# Editing a nanobody against the ribonuclease P protein

The nanobody covered a surface of the gammaproteobacterial ribonuclease P protein where aromatic side chains on a helix lay beside hydrophobic strands, bordered by positively charged loops. All structures and binding effects here came from modelling, and none was tested experimentally.

Target: MPVKQAFSSEVRLLTADDFTQVFQNGCCKAGDNAFLLLARHNQLEQPRLGLVIAKKQLKRAVDRNRVKRIARESFRHQLQALAGVDVVVLCRSGAFGLDKAEIRHHMNRLFDKIVRLNNP

Starting nanobody: QVQLQESGGGLVQAGGSLRLSCAASGSISSIFLMGWYRQAPGKQRELLASIEIVGGTNYADSVKDRFTISRDNAKNTVYLQINSLKPEDTAVYYCNSGKPGNDERQSEYWGQGTQVTVSS

Predicted complex (target, then binder):
């Protein structure tokens, strides 16, 4: 079965308030030296993703775009399992120098942790 | 939008200390990553320290062990304690914040800067 659609506005955190709700009303988090995922229950039917891949952590745009693409891919593969959950992905200094496979490994592992924490 | 205003700079003798403050016009509780940069005459702006919304910090090797970044969400302020100052620390110090949504062209807010001058 083909992977579901591109990253649409219905599954994105769009406003500062959206991000604030994750910070102030979070239910769980998962992190390592490369990434931190913060999550909250959103009272919607579908999940939403926000990304904070700052220049402070990854100087080059190509590196930031690679992380963004892989984060969206990992999220998209978990849409059903993340139903009703908002997730924010924060890039950390340990993401510097990771290749595509390493980024994917970190991202998939952390999304799996968020899924487990929200599906006891 | 967030506006940032630095303060706490000034003239100080080598070996001295200053505490720089960055007051925000909007709530910093929705800002994932804030940081301090400096720019000396004829040099590129360099990142000194950053602080995550959940308290994680990162420092440039050049200032590690002498500088400490902190945040106070209730006062809407980020601080940089700068100790054991050397003449080479003379620069304009800038506060910087990230913005949700990660649009690189509009993803960051900068303060006007505060001058730190270290005399021998």
């Amino acid at each position: 079965m083909p992977v579901k659609q591109a990253f649409s506005s219905e599954v994105r955190l769009l406003t500062a308030d959206d991000f604030t709700q994750v910070f102030q009303n979070g239910c769980c988090k998962a992190g390592d030296n490369a990434f931190l995922l913060l999550a909250r229950h959103n009272q919607l039917e579908q999940p939403r993703l926000g990304l904070v891949i700052a220049k402070k952590q990854l100087k080059r745009a190509v590196d930031r775009n690679r992380v963004k693409r892989i984060a969206r891919e990992s999220f998209r593969h978990q849409l059903q399992a993340l139903a009703g959950v908002d997730v924010v992905v924060l890039c950390r200094s340990g993401a510097f120098g990771l290749d595509k496979a390493e980024i994917r490994h970190h991202m998939n592992r952390l999304f799996d942790k968020i899924v487990r924490l929200n599906n006891p | 939008q967030v506006q940032l205003q630095e303060s706490g700079g000034g003239l100080v003798q080598a070996g001295g200390s200053l505490r720089l403050s960055c007051a925000a016009s909007g709530s910093i509780s929705s800002i994932f990553l804030m940081g301090w940069y400096r720019q000396a005459p004829g040099k590129q702006r360099e990142l000194l320290a950053s602080i995550e919304i959940v308290g994680g910090t990162n420092y440039a090797d050049s200032v590690k062990d002498r500088f400490t970044i902190s945040r106070d969400n209730a006062k809407n302020t980020v601080y940089l304690q700068i100790n054991s100052l050397k003449p080479e620390d003379t620069a304009v110090y800038y506060c910087n914040s990230g913005k949700p949504g990660n649009d690189e062209r509009q993803s960051e807010y900068w303060g006007q800067g505060t001058q730190v001058t270290v005399s021998s």

Both chains were numbered sequentially, without an antibody numbering scheme. Each candidate was made from the best design so far, called the parent.

## Candidate 1

E52→D shortened a CDR2 residue salt-bridged to target R92, and Q106→Y replaced a CDR3 residue with no steady contact. The mutant was predicted to bind more avidly than the starting design and became the parent.

The pose shifted. D52 kept the salt bridge, Y106 lay against target V52 and A54, and binder N58 gained a hydrogen bond to target S93. The shorter acid or the added ring could have helped, but they were not tested separately.

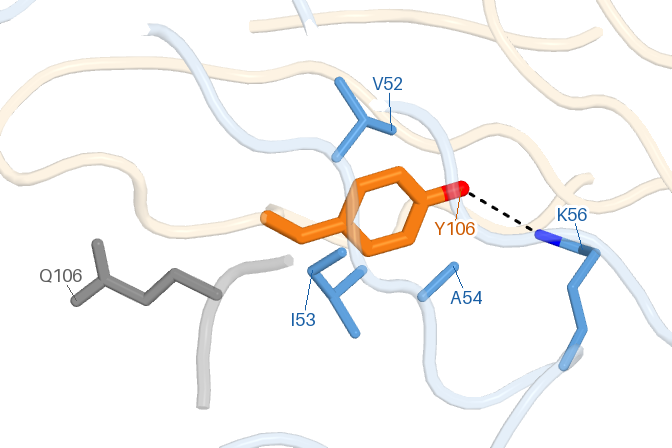
Q106→Y near target V52, I53, A54 and K56, with the old side chain gray, the new one orange and target residues blue. Only one of the repeated predictions is pictured each time, with dashes for its possible hydrogen bonds; a bond that most other predictions lack is treated as absent in the text.

## Candidate 2

D52→Q, I53→W, N96→Y and Y106→H changed residues that touched, respectively, target R92, F23, K56 and the V52/A54 pair. With these edits, the complex was expected to be far less stable.

No reliable pose emerged. Losing the charge opposite R92 or crowding the interface with larger rings may have been responsible.

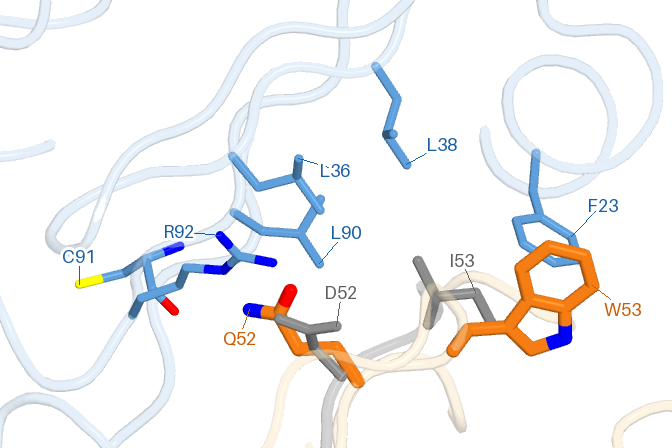
D52→Q and I53→W near target F23, L36, L38, L90, C91 and R92.

## Candidate 3

D103→A removed a CDR3 carboxylate that paired with target R12. According to the model, this likely diminished binding.

A103 rested against R12 and formed a backbone hydrogen bond with target L13, while binder E104 took over the salt bridge but lost its packing on target L51. The neighbouring acid apparently could not fully replace the aspartate.

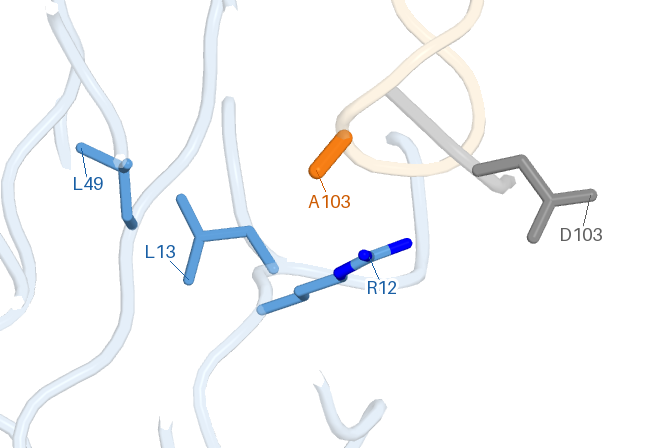
D103→A near target R12, L13 and L49.

## Candidate 4

In CDR1, I28→S replaced a residue lying against target T20, F23 and Q24, and S29→H one that grazed A16 and T20. In CDR2, D52→Q and N58→Q altered the partners of target R92 and S93. Under these edits, predicted binding was much worse.

The model could not place the binder with confidence. Hydrophobic packing and a salt bridge were both at stake, so no single cause stood out.

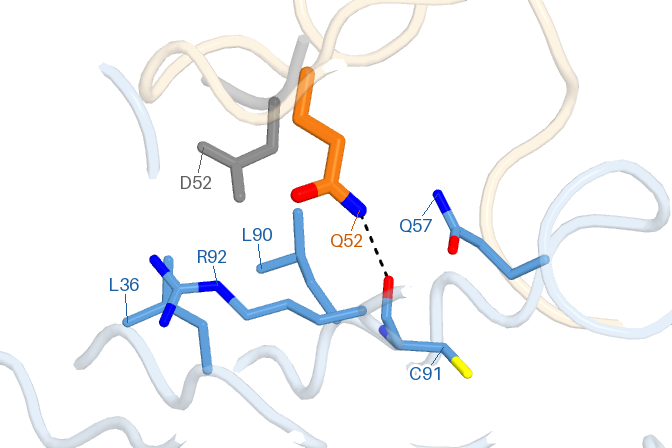
D52→Q near target L36, Q57, L90, C91 and R92.

## Candidate 5

S27→T and G35→V changed CDR1 residues that hydrogen-bonded to target T20 and brushed K56, respectively. D103→E and E108→S changed the CDR3 partners of target R12 and K55. This mutant was expected to bind far less avidly than the parent.

Its pose was uncertain. Position 103 stayed acidic, so the trouble may have been its longer reach or one of the other edits.

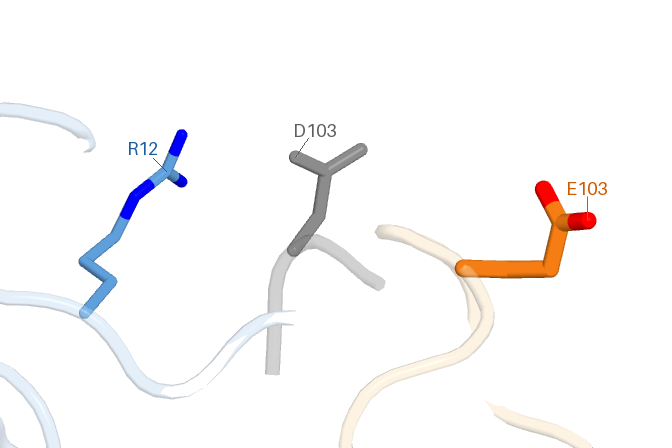
D103→E near target R12.

## Candidate 6

F32→L and L33→I altered CDR1 residues that sat against target F19, F23 and L90, and against K56 and Q57, respectively. They came with I53→T, opposite target F23, and N102→S, whose backbone had bonded to target L14. The modelled complex was much less stable.

No dependable arrangement was found. Shrinking both F32 and I53 plausibly left the target's aromatic patch poorly covered.

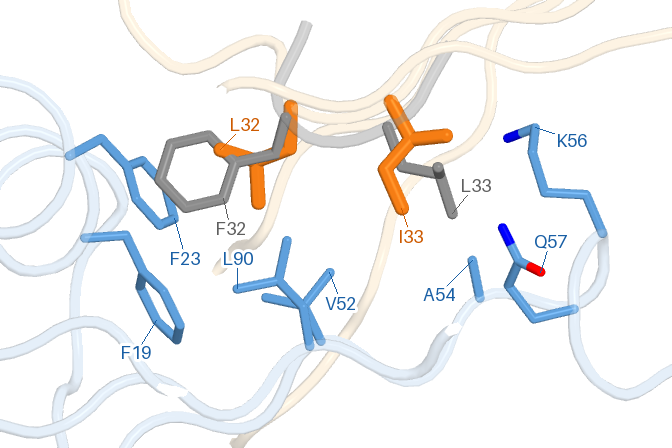
F32→L and L33→I near target F19, F23, V52, A54, K56, Q57 and L90.

## Candidate 7

G98→W replaced a CDR3 glycine that only skimmed target K56. By the model's estimate, this greatly diminished binding.

The single edit was enough to leave the pose unresolved. There was probably no room for an indole ring, or the loop needed glycine's backbone freedom.

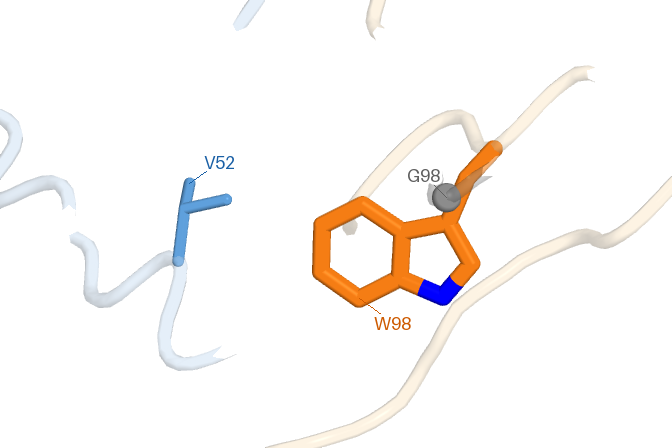
G98→W near target V52.

## Candidate 8

S29→G removed a CDR1 side chain in faint contact with target A16 and T20. Under this edit, computed binding was far better, and the candidate became the parent.

G29 itself only grazed T20, but binder S30 gained side-chain and backbone hydrogen bonds to it, and D52 settled against target L90. Some packing was lost, including binder F32 on target F23. Glycine probably let CDR1 fit the helix more closely.

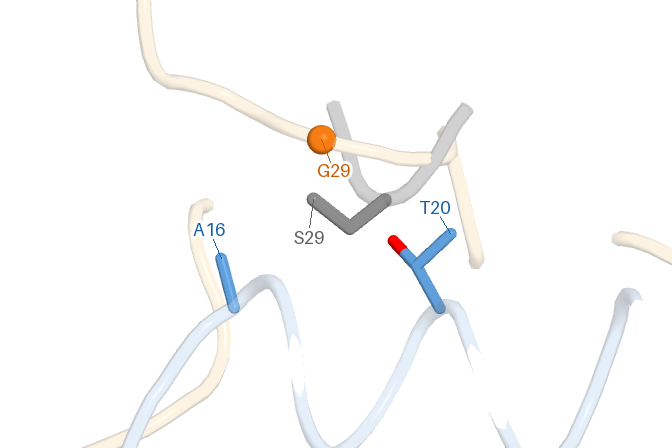
S29→G near target A16 and T20.

## Candidate 9

F32→L, I53→N and Y106→K replaced residues packed against target F19/V52/V88, F23 and V52/A54, respectively. G56→L enlarged a CDR2 residue just touching target R92. The mutant was predicted to bind much less avidly.

The model gave no trustworthy pose. Polar groups facing hydrophobic surface, and an added positive charge against a basic target, were possible causes.

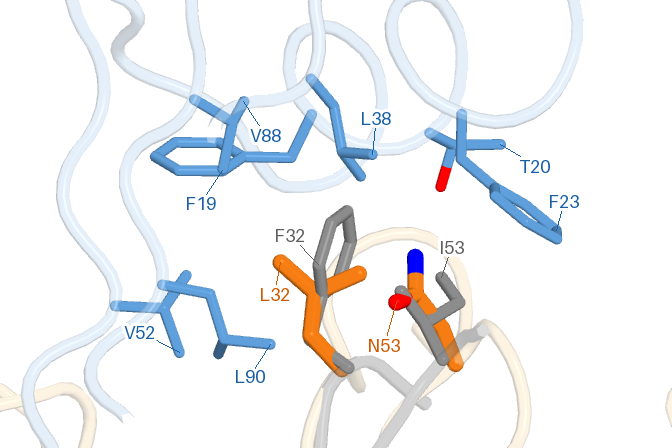
F32→L and I53→N near target F19, T20, F23, L38, V52, V88 and L90.

## Candidate 10

G101→V and N102→G changed CDR3 residues that both lightly touched target L14, with G101 also near L13 and F19. With this pair, the complex was expected to be less stable.

The pose moved, and both new residues made only glancing contacts. Binder S30 lost its hydrogen bonds to target T20, and F32 left target F19 for F23 and A54. The altered loop may have displaced CDR1.

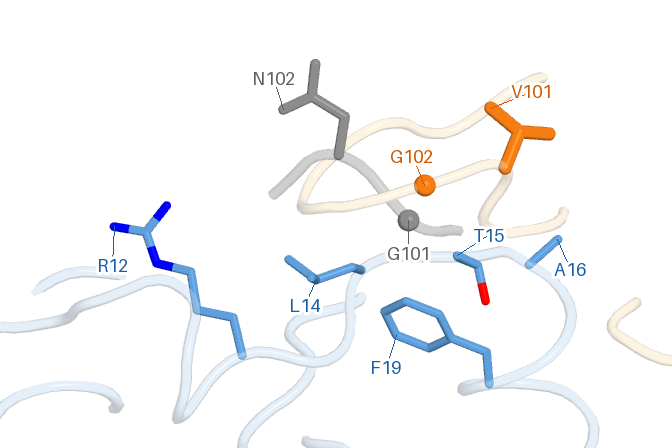
G101→V and N102→G near target R12, L14, T15, A16 and F19.

## Candidate 11

G101→V was tried alone, replacing the glycine that skimmed target L13, L14 and F19. The model indicated that it likely weakened binding.

V101 merely brushed target L14, T15 and A16. Binder S30 lost its side-chain bond to target T20, and K99 came off target A16. In this parent's loop, valine seemed to disturb more than it added.

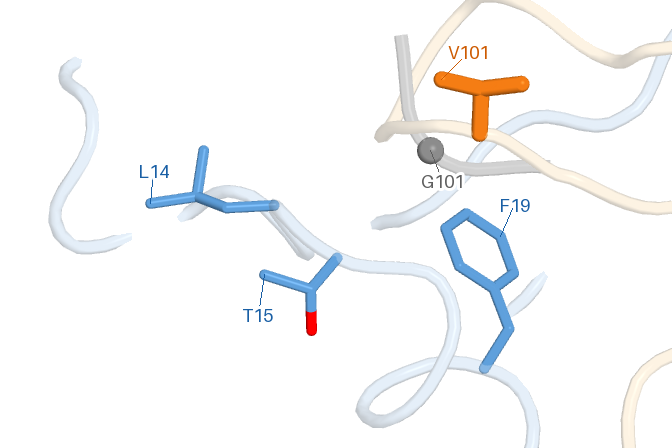
G101→V near target L14, T15 and F19.

## Candidate 12

N102→G replaced a residue grazing target L14. D103→A removed one that salt-bridged target R12, lay against L51 and made a backbone hydrogen bond to K68. Predicted binding under these edits was worse.

G102 gained a backbone bond with L14, but A103 hardly reached R12. Together with candidate 3, this pointed to the missing carboxylate.

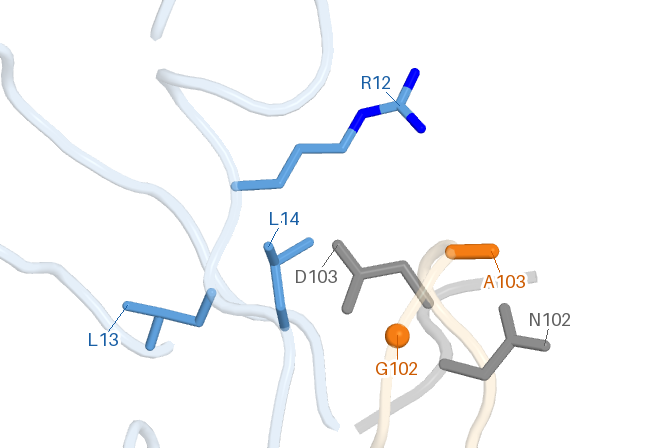
N102→G and D103→A near target R12, L13 and L14.

## Candidate 13

S27→G and N102→Q changed residues in light contact with target A16 and L14, respectively. F32→L and Y106→E replaced the rings on target F19/V52/V88 and V52/A54. The mutant was expected to bind less avidly than the parent.

Q102 reached target F7, R12, L49, L51 and R72, and E106 paired with target R64. However, L32 retained only F19, and binder S30 lost its bonds to target T20. The CDR1 losses may have outweighed the new contacts.

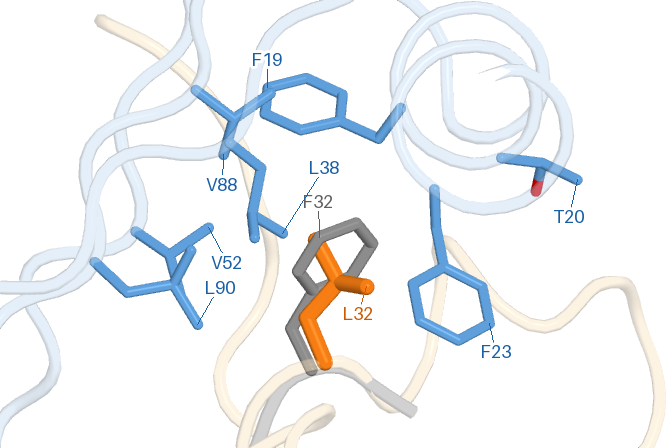
F32→L near target F19, T20, F23, L38, V52, V88 and L90.

## Candidate 14

V54→G and P100→A replaced residues resting on target L36 and F19, respectively. G101→V and N102→G again changed the pair beside target L14. The modelled complex was more stable, and this candidate became the parent.

A100 stayed on F19, V101 formed a backbone bond with target A16, and both new glycines made only light contacts. Binder G29 bonded to target Q24, and S30 packed against target F19 and F23. Only V54→G and P100→A distinguished this from candidate 10, so one or both changed the result. Removing proline perhaps freed the loop to accommodate valine.

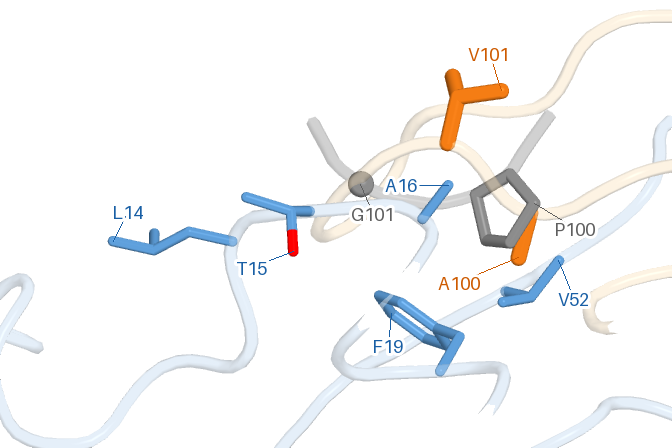
P100→A and G101→V near target L14, T15, A16, F19 and V52.

## Candidate 15

D52→N neutralised the partner of target R92, and G102→A added a methyl group where glycine skimmed target L13, L14, T15, F19 and L51. In the model, these edits likely reduced binding sharply.

No convincing pose remained. The lost charge was a suspect, as in candidates 2 and 4, though crowding at position 102 was also possible.

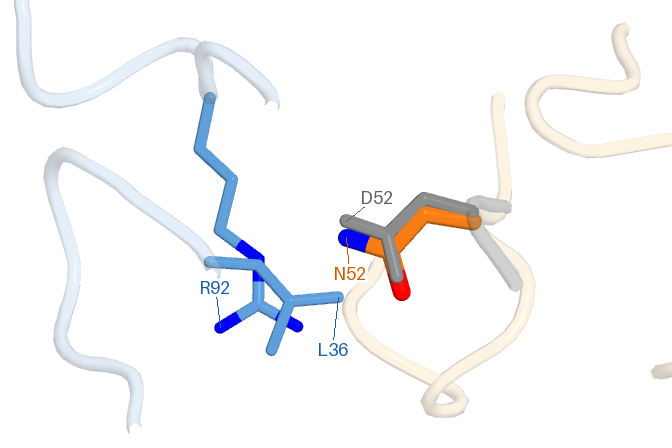
D52→N near target L36 and R92.

## Candidate 16

Y106→N replaced a ring that lay on target V52 and A54 and hydrogen-bonded to the K55 backbone. Predicted binding was essentially unaffected, and the parent was kept.

N106 scarcely touched V52 and A54, while binder I53 gained packing on target L38 and L90. That may have compensated, leaving tyrosine dispensable in this design.

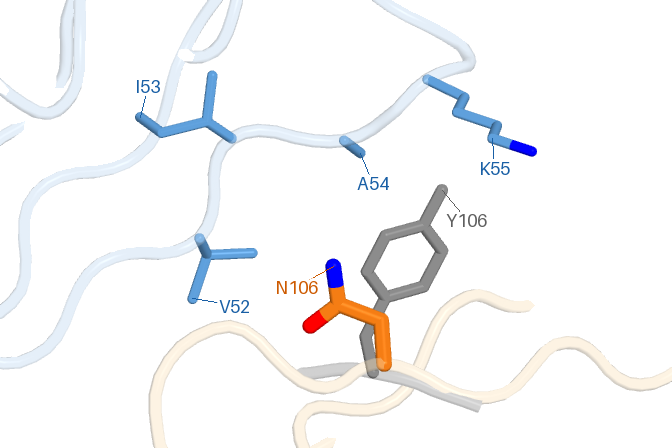
Y106→N near target V52, I53, A54 and K55.

## What the predictions favored

Candidate 14 was the best overall, with a confidently modelled interface and far better predicted binding than the start. It carried S29→G, E52→D, V54→G, P100→A, G101→V, N102→G and Q106→Y.

Final nanobody: QVQLQESGGGLVQAGGSLRLSCAASGSIGSIFLMGWYRQAPGKQRELLASIDIGGGTNYADSVKDRFTISRDNAKNTVYLQINSLKPEDTAVYYCNSGKAVGDERYSEYWGQGTQVTVSS

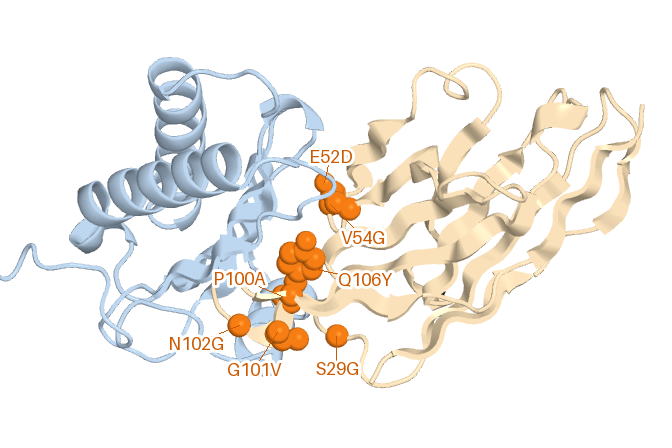
The final complex, with the target pale blue, the binder pale orange and side chains that differ from the start as orange spheres.

The predictions favored acids opposite the target's basic residues: binder D52 for R92, D103 for R12 and R72, and E104 for K68 and R72. Binder F32, I53 and A100 provided hydrophobic cover for the patch around target F19, F23, V52 and L90. Binder L33, Y37, L47 and N96 surrounded target K56, and N58 hydrogen-bonded to target S93.

Glycine was favored at binder position 29, beside the target helix. Valine at 101 was favored only with accompanying edits, and position 106 accepted either tyrosine or asparagine.

The clearest edits to avoid were tryptophan at 98 and alanine at 103. Neutralising D52 or shrinking F32 also accompanied poorer predictions every time, although neither was tested alone.